The target was the divalent-cation tolerance protein CutA from Escherichia coli: MLDEKSSNTASVVVLCTAPDEATAQDLAAKVLAEKLAACATLIPGATSLYYWEGKLEQEYEVQMILKTTVSHQQALLECLKSHHPYQTPELLVLPVTHGDTDYLSWLNASLR

The starting antibody Fv, numbered sequentially along each chain, was: VH: EVTLKESGPALVKPTQTLTLTCTFSGFSLTRRSMRAGWIRQPPGKALEWLANIRQGDDKYYNPSLKNRLTISKDTSKNQVVLTMTNMDPVDTATYYCARLRVQHFDVWGQGTMVTVSS VL: DIQMTQSPSSLSASVGDRVTITCLASEDIRHDLAWYQQKPGKAPKLLIYAAAFLYSGVPSRFSGSGSGTDYTLTISSLQPEDFATYYCQQGYRTPLTFGGGTKVEIK

All structures and binding effects described here came from computation, not from measurement.

The first design, H:T30S + H:R35Q + L:R30H + L:A52L, came out behind the starting template in the prediction. (H: and L: mark the antibody's heavy and light chains, unprefixed residues are CutA's, and the template is the best design so far.) H:R35 in CDR-H1 had rested against P85, and L:R30 in CDR-L1 had formed a salt bridge with E34, while the other two sites had no steady contact. The mutant could not be placed reliably, so the cause remained unclear.

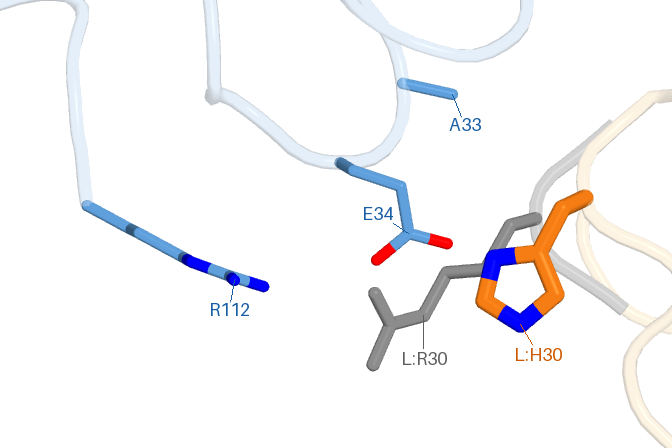
L:R30H is shown with A33, E34 and R112, with the old side chain gray, the new one orange and target residues blue. Here and below, any dashes link polar atoms that lie close in one sampled model; the text goes by what most predictions agree on, which may be fewer bonds.

H:R35Y + L:R30Y was predicted to weaken binding. Rigid aromatic rings replaced the flexible, positive side chains that had met P85 and E34. Tyrosine cannot form the salt bridge to E34, but without a dependable pose, neither mutation could be singled out.

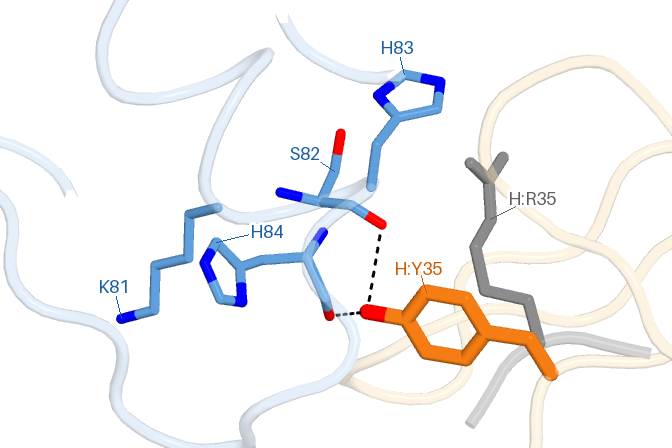
H:R35Y is shown with K81, S82, H83 and H84, with the old binder laid onto the new pose.

With H:R35Q + L:R30H, predicted binding was about unchanged, and the template stayed. H:Q35 still lay against P85, while L:H30 traded the E34 salt bridge for a hydrogen bond and packing. A close approach between the negative charges of L:D32 and D26 also disappeared. Neither arginine therefore seemed essential when polar replacements kept the same partners.

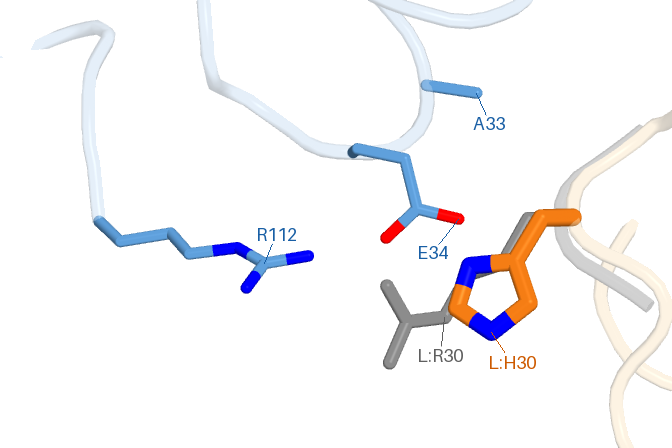
L:R30H is shown beside A33, E34 and R112.

The calculation disfavored H:V102H + L:Y92N. H:V102 in CDR-H3 had nestled among T23, D26, L27 and H83, whereas L:Y92 in CDR-L3 had only grazed K30 and E34. A larger, polar histidine may have fitted the valine's site poorly, although no trustworthy pose emerged to confirm this.

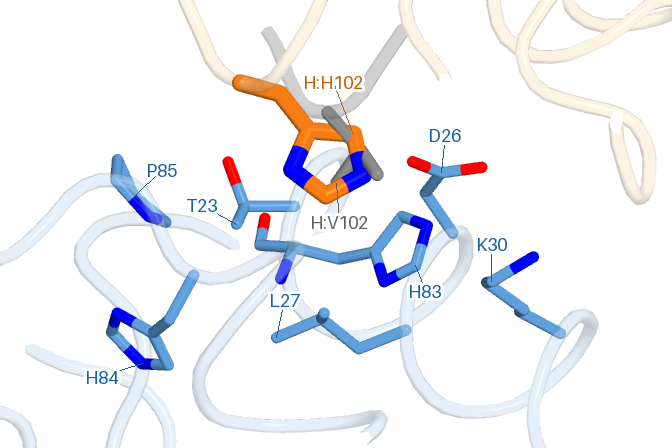
H:V102H is shown among T23, D26, L27 and H83.

H:G56N + L:Y92H was expected to be a weaker binder. H:G56 in CDR-H2 had only brushed Q87, and L:Y92 was similarly peripheral. These faint contacts did not explain the loss, and the new binding geometry was uncertain.

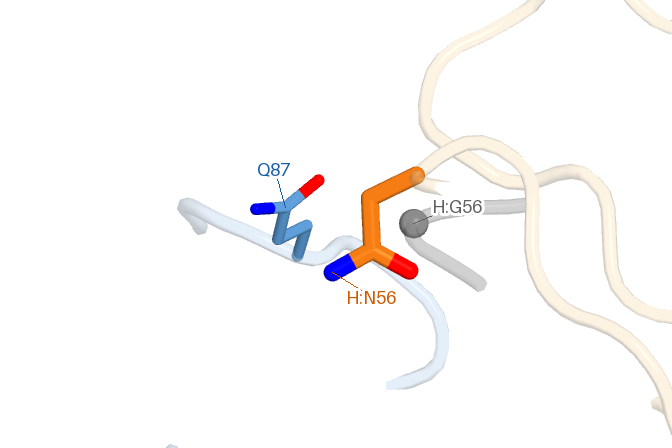
H:G56N is shown with Q87.

H:R54Q + H:H104N + L:D32Y + L:Y49K came out far behind in the prediction. In the template, H:R54 in CDR-H2 had hydrogen-bonded to the H84 backbone, and H:H104 in CDR-H3 to D26. L:D32 in CDR-L1 had paired with the charge of K30, and framework residue L:Y49 had touched A22 and hydrogen-bonded to Q25. Disturbing so many polar contacts together plausibly cost too much, but the mutant had no reliable pose to inspect.

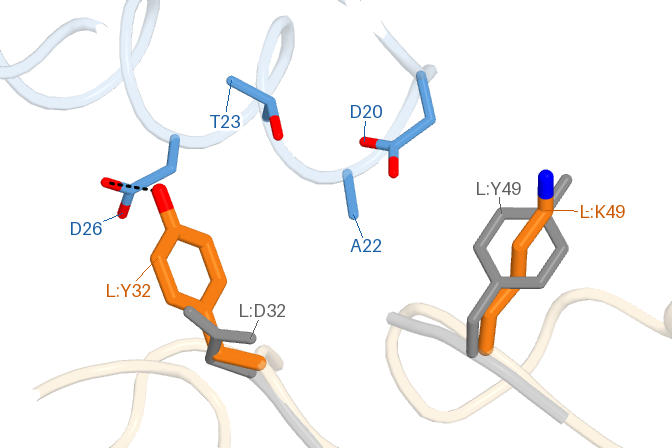
L:D32Y + L:Y49K is shown with D20, A22, T23 and D26, with the old binder superimposed on the new pose.

L:R30V + L:A50Y came out about level with the template in the calculation and was not kept. Valine gave up the E34 salt bridge. The tyrosine in CDR-L2 reached much farther than alanine, lying against D26, A29 and K30 and hydrogen-bonding to the backbone of the latter two. Elsewhere, H:R32 gained a salt bridge to E59 and H:S33 lost its packing with Y86. Gains and losses may have cancelled.

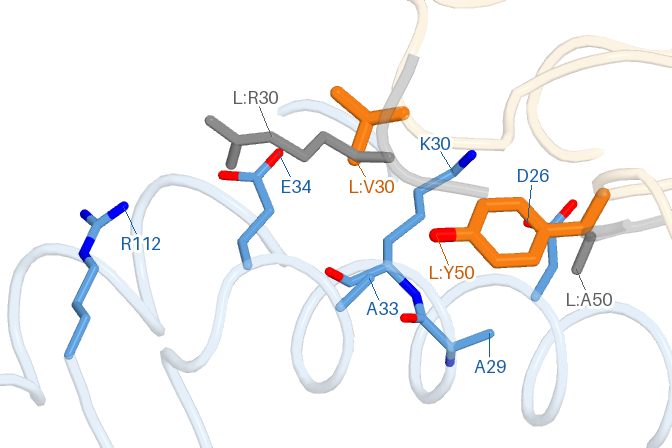
L:R30V + L:A50Y is shown with D26, A29, K30, A33 and E34.

H:R35L + H:Q103L was disfavored by the calculation. H:R35 had contacted P85, and H:Q103 in CDR-H3 had lightly touched D26 and H83. Leucine offers no side-chain hydrogen bonds, which might matter near these polar residues, but the complex was too uncertain to test that idea.

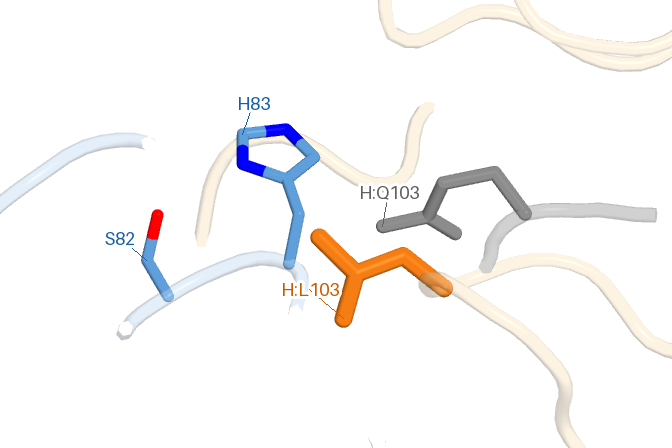
H:Q103L is shown near S82 and H83.

H:S33Y + H:R35Y + H:G56H + L:F53N was predicted to weaken binding greatly. The small H:S33 in CDR-H1 had fitted against P19 and Y86, and L:F53 in CDR-L2 against Q25. Three new rings near the loop from P85 to Q87 could have caused crowding, while asparagine removed an aromatic surface. Both explanations remained guesses without a credible pose.

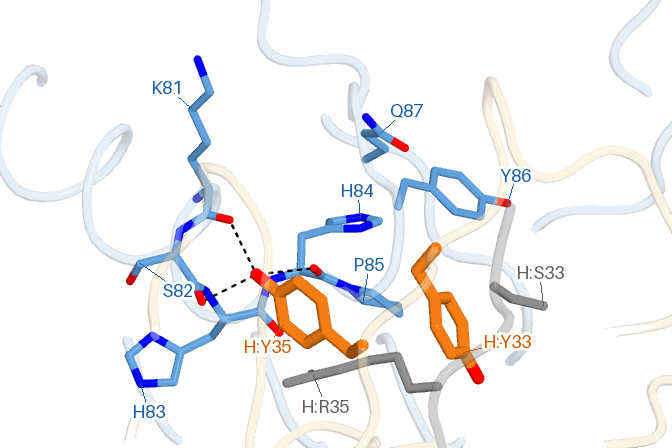
H:S33Y + H:R35Y is shown with the target stretch from K81 to Q87.

For H:R54T + L:F53Q, the prediction showed little change, leaving the starting template in place. Threonine lost the hydrogen bond to the H84 backbone, and glutamine lost the packing against Q25. The pose shifted, drawing H:V102 off D26 and L27, but H:R35 took over the H84 bond and H:S33 met P85. This rearrangement may have compensated.

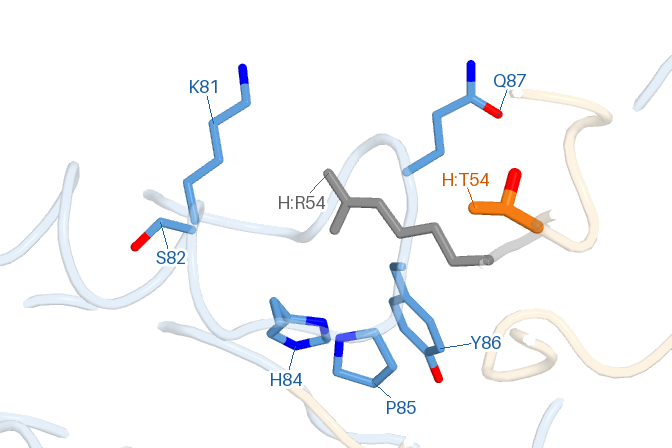
H:R54T is shown with H84, P85, Y86 and Q87.

H:R35Q + L:R30H + L:A52L + L:Y55R came out ahead in the prediction and became the template. H:Q35 and L:H30 lay against P85 and E34. The like-charge contact between L:D32 and D26 vanished, as did the packing of H:S33 with Y86 and H:V102 with L27. Since H:R35Q + L:R30H alone had been neutral, adding the two CDR-L2 mutations apparently made the difference. Neither touched CutA steadily, however, so their contacts did not explain the gain.

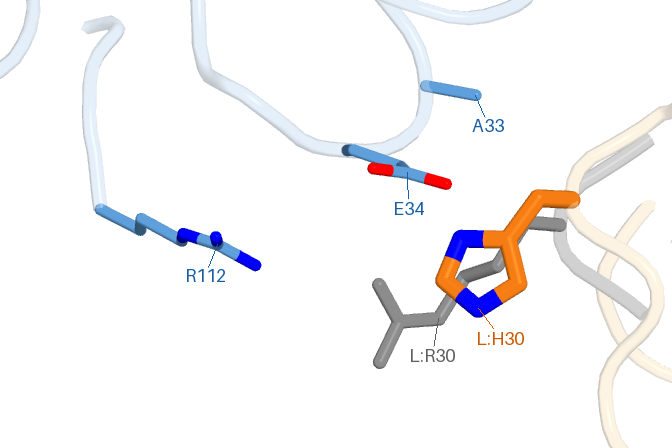
L:R30H is shown alongside A33, E34 and R112.

Built on this template, H:Q35L + L:D32W was expected to be a much weaker binder. H:Q35 had touched P85, and L:D32 had held the salt bridge to K30. Bulky, uncharged tryptophan cannot replace that pairing. Yet leucine at H:35 had also appeared in an earlier losing design, and no dependable pose helped separate the effects.

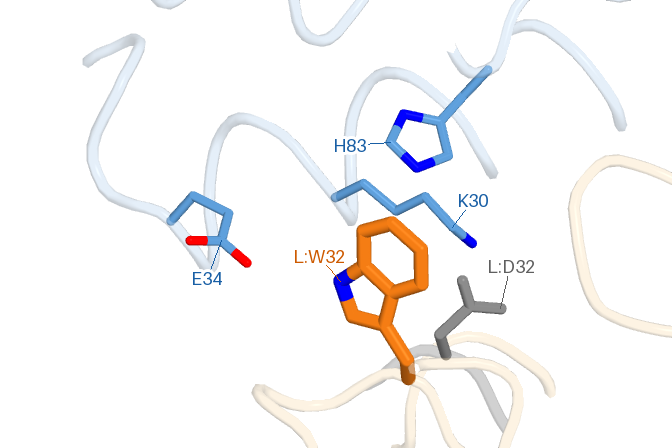
L:D32W is shown with K30, E34 and H83.

The calculation favored H:T30S + H:Q55Y, and both mutations were carried forward. Neither new residue, in CDR-H1 and CDR-H2 respectively, contacted CutA steadily, though H:Q55 had skimmed Q87. Instead, the pose shifted. D20 exchanged its salt bridge with H:R101 for one with H:R31 and gained a hydrogen bond from H:S33, while H:R101 bonded to the A22 backbone. H:Q35 left P85, and H:V102 left T23. The benefit was probably indirect, perhaps through this reorganized polar network.

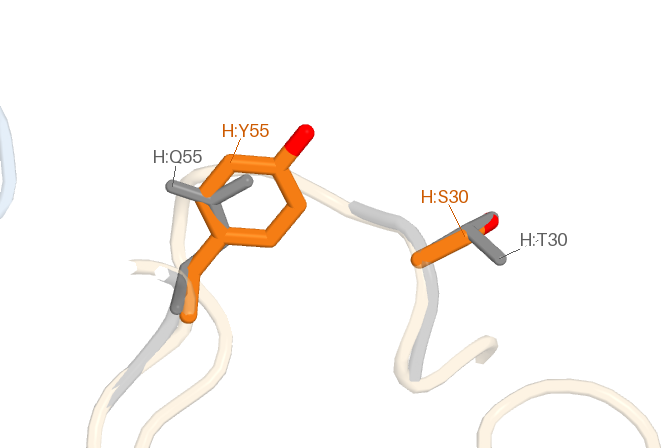
H:T30S + H:Q55Y is shown with the old binder laid onto the new pose and no target residue close enough to draw.

L:D32Y + L:A50Q fell far behind the new template in the prediction. L:D32 had by then combined its K30 salt bridge with a hydrogen bond to H83, and L:A50 had sat against A29. The mutant's placement was unresolved. Every design with an aromatic residue at L:32 had now fared very poorly, suggesting a need for the small acid, although it was never mutated alone.

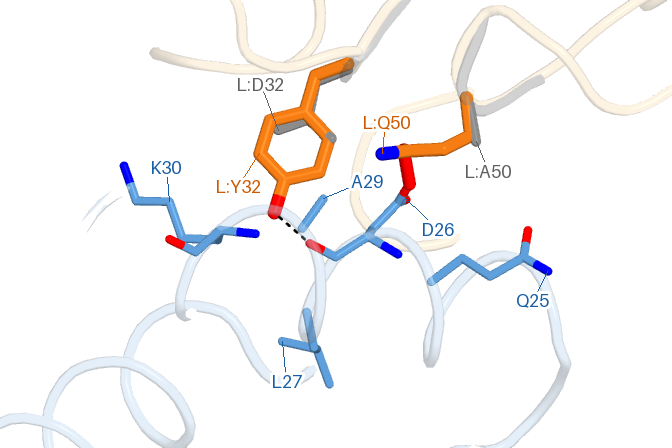
L:D32Y + L:A50Q is shown with Q25, D26, L27, A29 and K30, with the old binder overlaid on the new pose.

H:V102I + H:Q103F + H:H104Y + L:H31N was predicted to weaken binding. Isoleucine preserved the contacts with D26, L27 and H83, and tyrosine added a hydrogen bond to D26. However, H:F103 scarcely reached H83, where glutamine had packed, and L:N31 in CDR-L1 lost histidine's contact with A33 and hydrogen bond to E34. The salt bridge from H:R31 to D20 and some light-chain packing on A29 also went. These losses seemed to outweigh the gains.

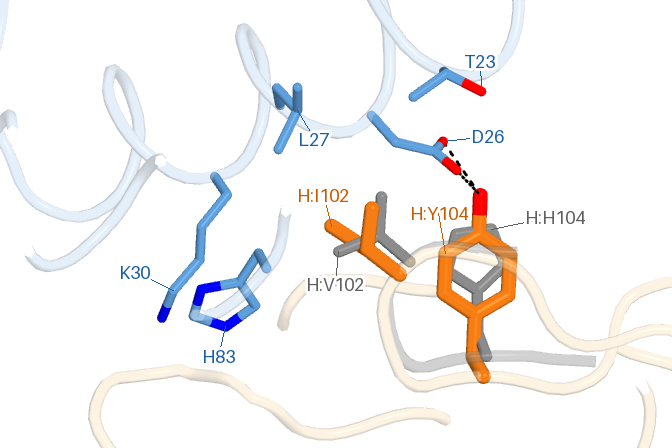
H:V102I + H:H104Y is shown with T23, D26, L27, K30 and H83.

H:M34F + L:P95S was expected to be a stronger binder and became the template. Neither site, in CDR-H1 and CDR-L3 respectively, had a steady target contact before or after, so contacts offered no explanation. Altered packing within the antibody or a change in loop flexibility might have contributed.

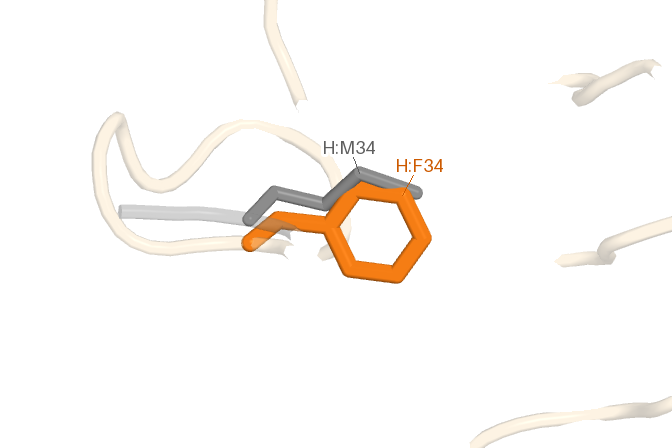
H:M34F is shown with no target residue near enough to draw.

The best design overall combined H:T30S + H:M34F + H:R35Q + H:Q55Y + L:R30H + L:A52L + L:Y55R + L:P95S. It came out far ahead of the starting antibody in the prediction, with an interface modelled at moderate confidence.

Its sequence was: VH: EVTLKESGPALVKPTQTLTLTCTFSGFSLSRRSFQAGWIRQPPGKALEWLANIRYGDDKYYNPSLKNRLTISKDTSKNQVVLTMTNMDPVDTATYYCARLRVQHFDVWGQGTMVTVSS VL: DIQMTQSPSSLSASVGDRVTITCLASEDIHHDLAWYQQKPGKAPKLLIYAALFLRSGVPSRFSGSGSGTDYTLTISSLQPEDFATYYCQQGYRTSLTFGGGTKVEIK

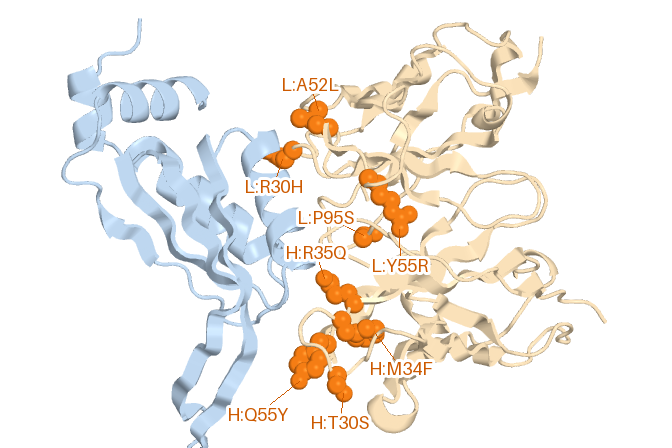
The whole final complex is shown with CutA pale blue, the antibody pale orange and side chains that differ from the start as orange spheres.

Taken together, the predictions favored complementary charges around a compact nonpolar contact. On the heavy chain, this meant arginine at H:32 for E59, E61 and Y86, arginine at H:101 for D26 and the A22 backbone, and a small hydrogen-bonding residue at H:33 for P19 and D20. An aliphatic side chain at H:102 met D26, L27 and H83, with H:Q103 also against H83. On the light chain, the favored design kept a small acid at L:32 for K30 and H83, and used histidines at L:30 and L:31 to hydrogen-bond with E34. L:Y49, L:A50, L:L52 and L:F53 supplied nonpolar surface over the helical A29 and A33.

The calculations disfavored designs with aromatics at L:32 or H:33, tyrosine or leucine at H:35, histidine at H:102, or replacements for L:Y92, although each was tried only alongside other mutations. They favored preserving the central contacts while varying the loop positions around them, including those with no steady contact with CutA.